# Designing a minibinder against glutathione S-transferase Mu 4

Glutathione S-transferase Mu 4 belongs to a family of enzymes that attach glutathione to electrophilic compounds. The binding site is a largely helical surface that mixes hydrophobic side chains with several arginines.

Target sequence: MAMTLGYWDIRGLAHAIRLLLEYTDSSYEEKRYTMGDAPDYDRSQWLSEKFTLGLDFPNLPYLIDGARKITQSNAILRYIARKHDLCGETEEEKIRVDILENQLMDTRMELARICYNPDFGLKKISAYMKSSRFLPTPMFC

Starting binder, 68 residues: QDDDDDEDDPAELFDLISELLDYVLVYYLAERGSADTLERFQKKFEQIFSSPDPGGKAKEFIKELERQ

Predicted complex (target, then binder):
């Protein structure tokens, strides 16, 4: 039975999930929710289903795999990776995956703050990326 | 008008960077936690954001990654 990935009809938090599903050659379907036009941004398509899907903490994205109903994009990524033995074998390897996943989310959130703050702009984004040591691999020193 | 044409939109650059971060995670998982994976991405990010056109360089790199 195919899994179902639910999200808005955008890349957002589902992009990495879609990439991983494709890489693992997983069988899945998508439920893509659309948001209404400005200024109301009507979310009723999602809200009409939000509490009927059986999700413990209803939110987007979600993944439904038979009886397993998962929210939180990082939990979904880890679920798919575990099914395919991609989360590392040793405790040390698993710790590194956890750290990277969280570091990337932290970086994404900080960039969003920079981008959507009216006091900041494009040069702040570039400066942040130039000075960032968000990846754990040491420079060739 | 020329300013808009000459500079990347911050929201567009954020979307490109977010897309690249997604590829970092997926490639790291796919390559089973290889340090080489992170090193390659780190070097590429340094090249992109040291260039005069980071948005253009990011788009080029994404196209390479999509072919994989």

All structures and outcomes here are computed predictions, not measurements. Each trial makes substitutions in the parent, the best binder so far, and they carry forward only where stated.

## Contacts along helices 1 and 2

Trial 1 is Tyr28Met + Gln42Glu. Tyr28, in the binder's helix 1, rests against target Val97 and Leu100, while Gln42, in helix 2, meets target Leu135. The variant's predicted hold on the target is weaker. Met28 keeps only Leu100, and Glu42 just grazes the target. Losing the ring or putting a charge beside hydrophobic residues could each be responsible.

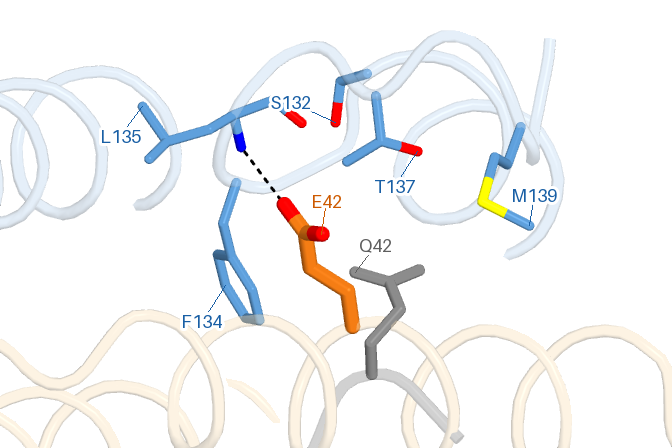
Gln42Glu near target Phe134 and Leu135, with the old side chain gray, the new one orange and target residues blue. Only one of the repeated predictions is pictured each time, with dashes for its possible hydrogen bonds; the text goes by what most predictions agree on, which may be fewer bonds.

Trial 2 is Phe14Ala + Glu39Arg. Phe14 lies against target Arg108, Leu111, Ala112 and Cys115, whereas Glu39 has no stable partner. Calculations indicate that the pair disfavors complex formation. Ala14 only brushes the target and Arg39 makes no lasting contact, so the missing aromatic surface is the likelier cause.

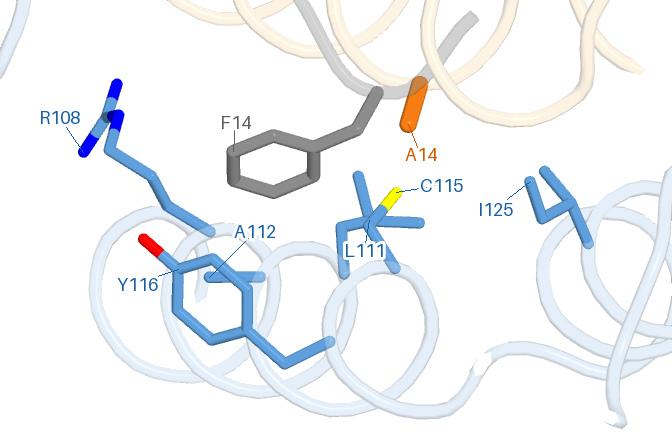
Phe14Ala with target Arg108, Leu111, Ala112 and Cys115.

Trial 3 is Ser18Met + Glu31His. Ser18 lightly touches target Arg108, and Glu31 has no consistent contact. In predicted binding, the variant is inferior to the parent. His31 finds no partner. Met18 reaches target Arg108 and Leu111, but binder Phe14 loses Arg108, suggesting that the two side chains compete for space.

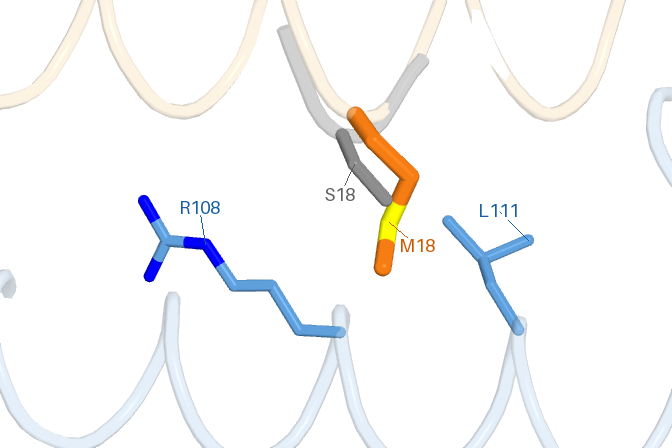
Ser18Met with target Arg108 and Leu111.

Trial 4 is Arg32Gly + Glu46Asp. Arg32, in the loop after helix 1, hydrogen-bonds to the backbone of target Asp85, while Glu46 has no steady partner. The computed outcome is essentially no change in binding. Neither new residue holds a contact, so that hydrogen bond appears dispensable.

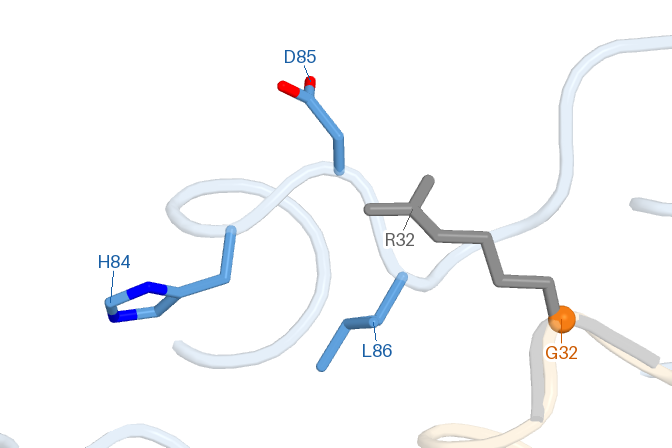
Arg32Gly near target His84, Asp85 and Leu86.

## The start of helix 1

Trial 5 is Pro10Ala, at a residue that sits against target Gly121 and Leu122. Modelled binding remains comparable. Alanine keeps both contacts, so the proline ring itself seems unnecessary.

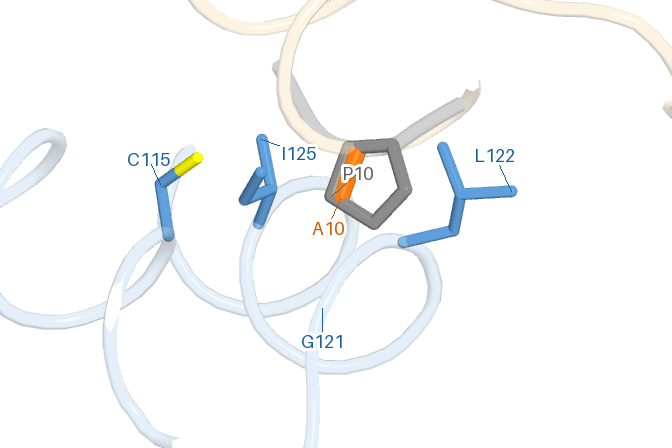
Pro10Ala with target Cys115, Gly121, Leu122 and Ile125.

Trial 6 is Glu7Gln, which removes a charge that only skims target Leu122. Put simply, the binder is expected to stick about as before. Gln7 has no stable contact, consistent with a position at the margin of the interface.

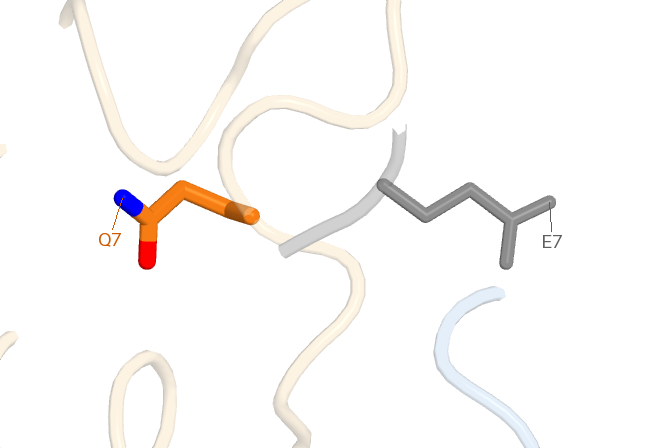
Glu7Gln, with the old binder overlaid on the new pose and no target residue near enough to draw.

Trial 7 is Ala11Trp. The small alanine makes only glancing contact with target Cys115. In this variant, the predicted hold is stronger, and it becomes the parent. Trp11 spreads over target Ala112, Cys115 and Tyr116. Its broad indole ring probably buries hydrophobic surface that a methyl group leaves uncovered.

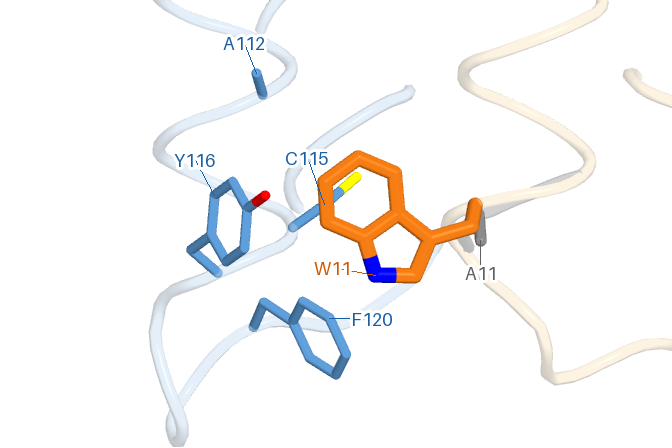
Ala11Trp with target Ala112, Cys115, Tyr116 and Phe120.

## Both ends of helix 1

Trial 8 is Tyr28Trp + Leu38Val. Both original residues touch target Leu100, and Tyr28 also meets Val97. By calculation, the pair disfavors complex formation. Trp28 reaches target Arg96, Leu100, Pro136 and Met139 but gives up Val97, while Val38 trades Leu100 for Pro138. The wider reach may not compensate for disturbing the original fit.

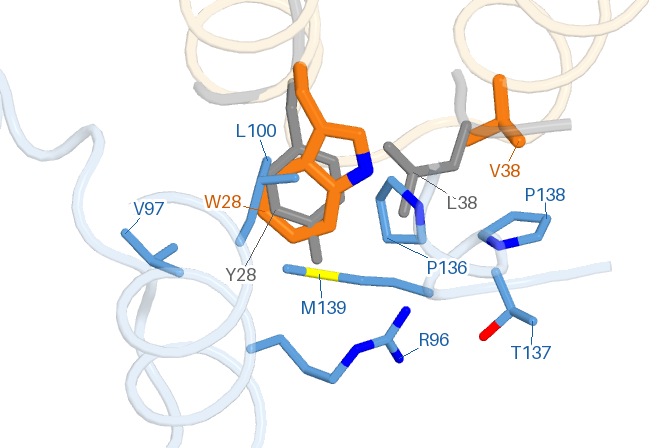
Tyr28Trp + Leu38Val with target Arg96, Val97, Leu100, Pro136, Pro138 and Met139.

Trial 9 is Glu7Ile + Pro10Phe. In this parent, Glu7 grazes target Leu122 and Pro10 contacts target Cys115. The variant is predicted to be a far poorer binder than the parent. Ile7 hardly engages, while Phe10 meets target Cys115, Phe120, Gly121, Leu122 and Ile125. Binder Phe14 and Phe49 each lose a contact, so the bulky ring may be shifting the binder, though its effect is not isolated.

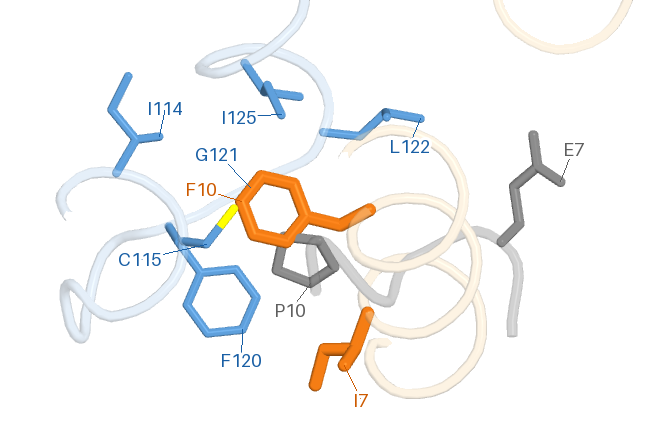
Glu7Ile + Pro10Phe with target Cys115, Phe120, Gly121, Leu122 and Ile125.

Trial 10 is Glu7Gln + Tyr28Lys, changing the residue that skims target Leu122 and the ring against target Val97 and Leu100. The modelled outcome is a decline in binding. Lys28 retains only Leu100, and binder Leu29 also loses Val97. Since Glu7Gln alone is neutral in trial 6, the likely cause is a flexible, charged chain fitting this hydrophobic patch poorly.

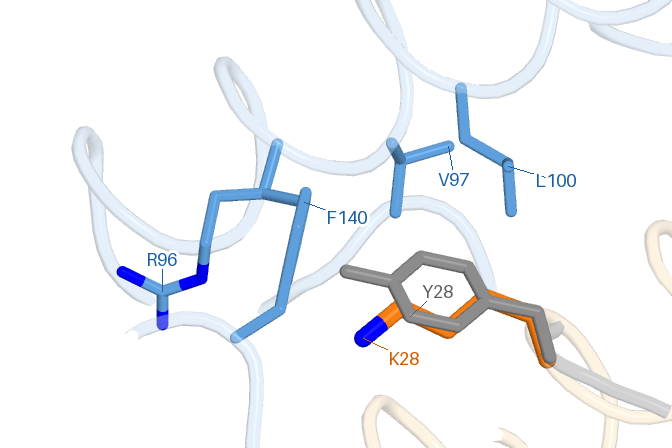
Tyr28Lys with target Arg96, Val97, Leu100 and Phe140.

## The central face and its flanks

Trial 11 is Ser18Met alone, replacing the serine that lightly touches target Arg108. Predicted binding deteriorates sharply. Met18 contacts target Arg108 and Leu111 and adds a backbone hydrogen bond with Arg108, yet binder Phe14 again loses that arginine. Methionine is therefore unfavorable by itself, probably because it crowds the site.

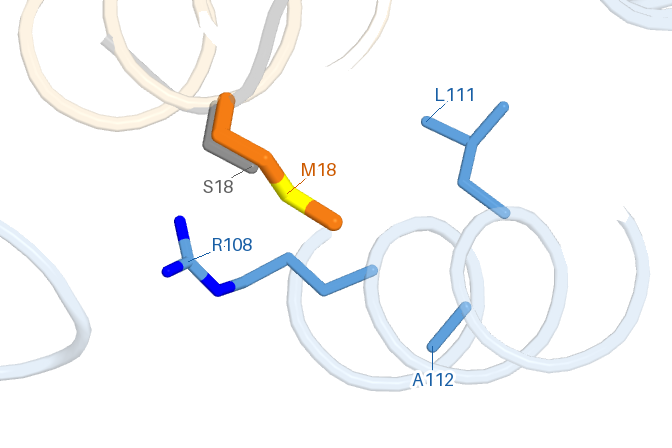
Ser18Met with target Arg108, Leu111 and Ala112.

Trial 12 is Phe49Tyr, at a helix 2 residue nestled against target Ser126, Met129 and Lys130. The binder is expected to stick much less tightly. Tyr49 keeps Met129 and Lys130 but loses Ser126, and several helix 1 contacts disappear. The added hydroxyl may be hard to accommodate, though the contacts do not fully explain so large an effect.

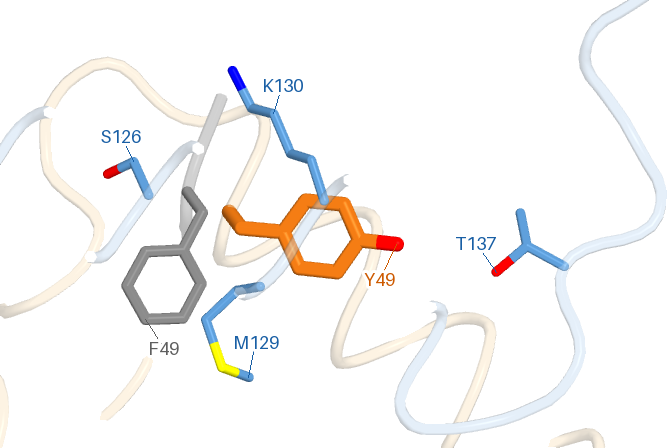
Phe49Tyr with target Ser126, Met129 and Lys130.

Trial 13 is Asp22Glu + Ala30Asp. Asp22 hydrogen-bonds to target His15, touches Ala16 and forms a salt bridge with Arg108, while Ala30 rests against target Tyr23. The variant's computed hold is far weaker. Glu22 keeps the salt bridge but exchanges His15 for a hydrogen bond to the Ala16 backbone, and Asp30 puts a charge against Tyr23. Either the longer acid or the new charge could be costly.

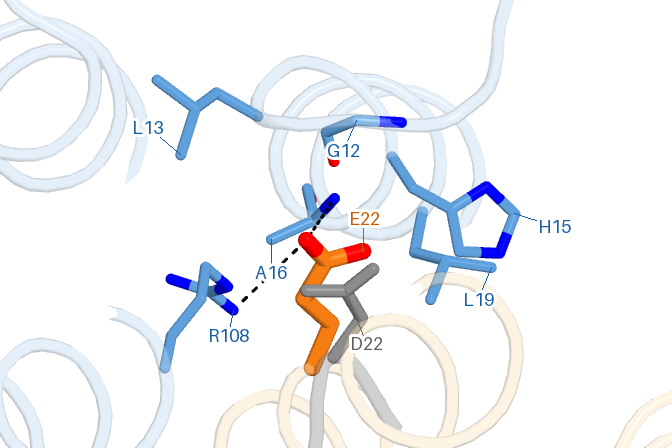
Asp22Glu with target His15, Ala16, Leu19 and Arg108.

Trial 14 is Asp8Met + Glu19Asp. Asp8 brushes target Leu122, and Glu19 touches target His15 and forms a salt bridge with Arg11. Calculations indicate that the pair is roughly neutral toward complex formation. Asp19 preserves both partners, suggesting that either acid serves here. Met8 settles against Leu122 without evident benefit.

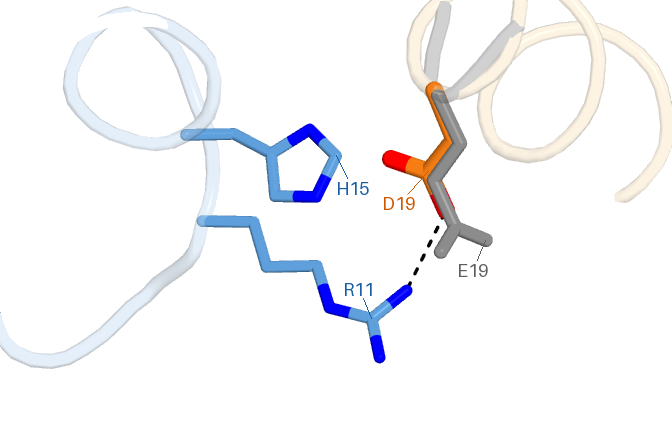
Glu19Asp with target Arg11 and His15.

Trial 15 is Pro10Val + Glu46Asn. Pro10 contacts target Cys115, and in this parent Glu46 forms a salt bridge with target Arg133. Predicted binding is on par with the parent. Val10 adds target Gly121, Leu122 and Ile125, while Asn46 loses the bridge. The effects may both be small, or they may cancel.

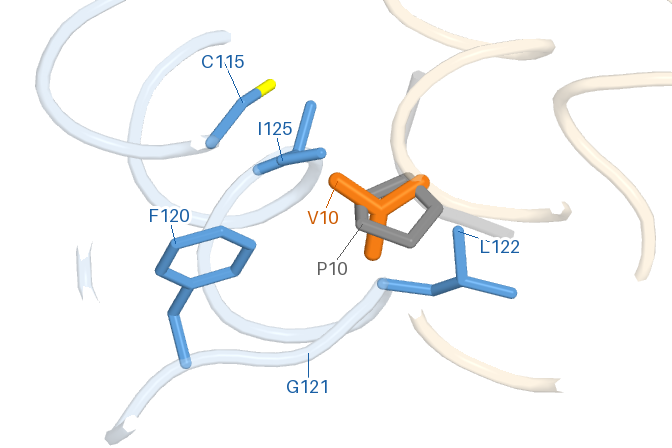
Pro10Val with target Cys115, Gly121, Leu122 and Ile125.

Trial 16 is Val24Leu + Leu25Ala. Val24 meets target Leu104, and Leu25 lies against target Leu100 and Glu101. The computed outcome is a decline in binding. Leu24 extends to target Leu100 and Phe134, but Ala25 only grazes Leu104. Extra bulk at one position apparently fails to replace the packing lost at its neighbor.

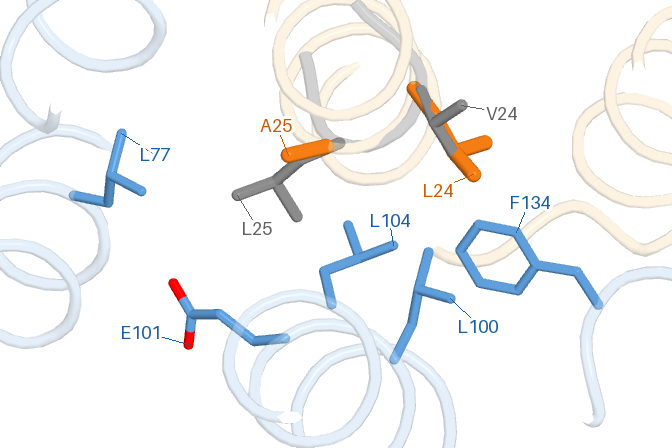
Val24Leu + Leu25Ala with target Leu100, Glu101, Leu104 and Phe134.

## The rim and helix 2

Trial 17 is Glu7Arg, reversing the charge that skims target Leu122. Modelled binding remains comparable. Arg7 finds no lasting partner, which probably explains why charge matters little here.

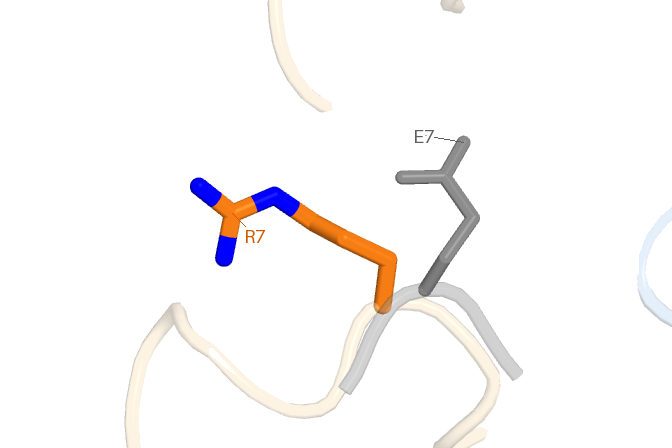
Glu7Arg, with no target residue near enough to draw.

Trial 18 is Tyr28Ala + Phe49Leu. Tyr28 covers target Val97 and Leu100, and Phe49 meets target Ser126, Met129 and Lys130. The binder is expected to stick far less tightly. Ala28 scarcely reaches Leu100, and Leu49 loses Lys130. Removing both rings probably leaves two patches underfilled, although their shares cannot be separated.

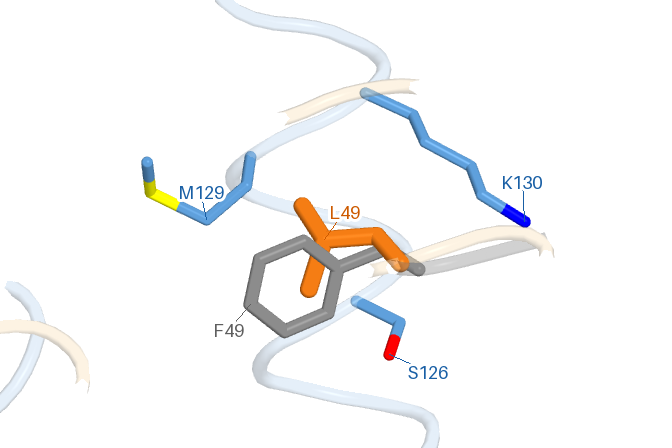
Phe49Leu with target Ser126, Met129 and Lys130.

Trial 19 is Arg32Gly + Phe45Leu. Arg32 hydrogen-bonds to the backbone of target Asp85, and Phe45 rests against target Phe134. The predicted hold is stronger, and both substitutions are kept. Leu45 retains Phe134, and Gly32 lightly touches target Gly88 and Glu93. Target Arg96 gains a backbone hydrogen bond with binder Gly33 and a contact with binder Ala35. A smaller side chain and a more flexible loop may let the binder settle better, but neither is tested alone, and that hydrogen bond also appears in poorer variants.

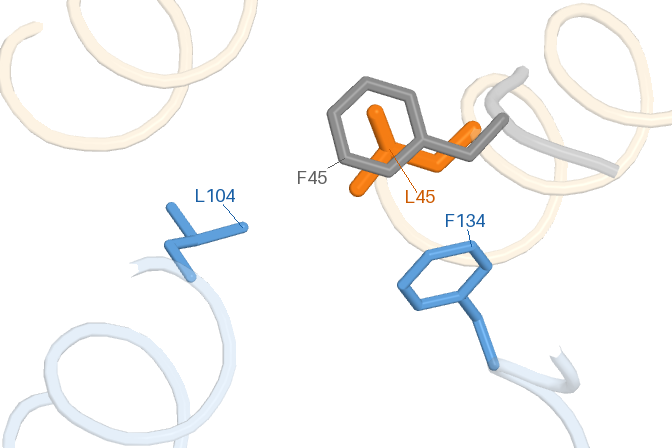
Phe45Leu with target Leu104 and Phe134, with the old binder overlaid on the new pose.

## What the target wants from a binder

The best design carries Ala11Trp + Arg32Gly + Phe45Leu. It has a confidently modelled interface and is predicted to bind far better than the starting binder.

Final sequence: QDDDDDEDDPWELFDLISELLDYVLVYYLAEGGSADTLERFQKKLEQIFSSPDPGGKAKEFIKELERQ

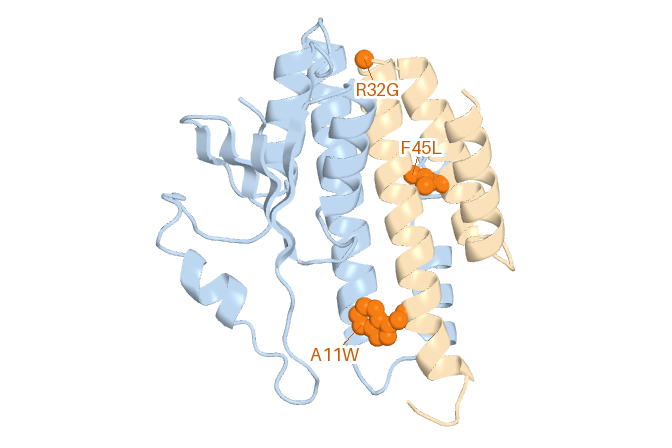
The final complex, with the target pale blue, the binder pale orange and side chains that differ from the start as orange spheres.

The predictions favor aromatic residues at four binder positions: Trp11 over target Cys115 and Tyr116, Phe14 against target Leu111 and Ala112, Tyr28 over target Val97 and Leu100, and Phe49 beside target Met129. The evidence for Phe14 and Tyr28 comes from paired substitutions, as does the support for keeping Leu25 and Ala30 and for combining Gly32 with Leu45.

Among the binder's polar residues, they favor a small Ser18 and a short acidic Asp22 beside target Arg108, with either acid at position 19 facing target Arg11. Position 7 tolerates different charges, and position 10 accepts proline, alanine or valine.

The calculations argue against methionine at 18, tyrosine at 49 and, less directly, a large ring at 10. Extra contacts often accompany weaker predicted binding, so added bulk seems most useful where it covers open hydrophobic surface without displacing the binder's main anchors.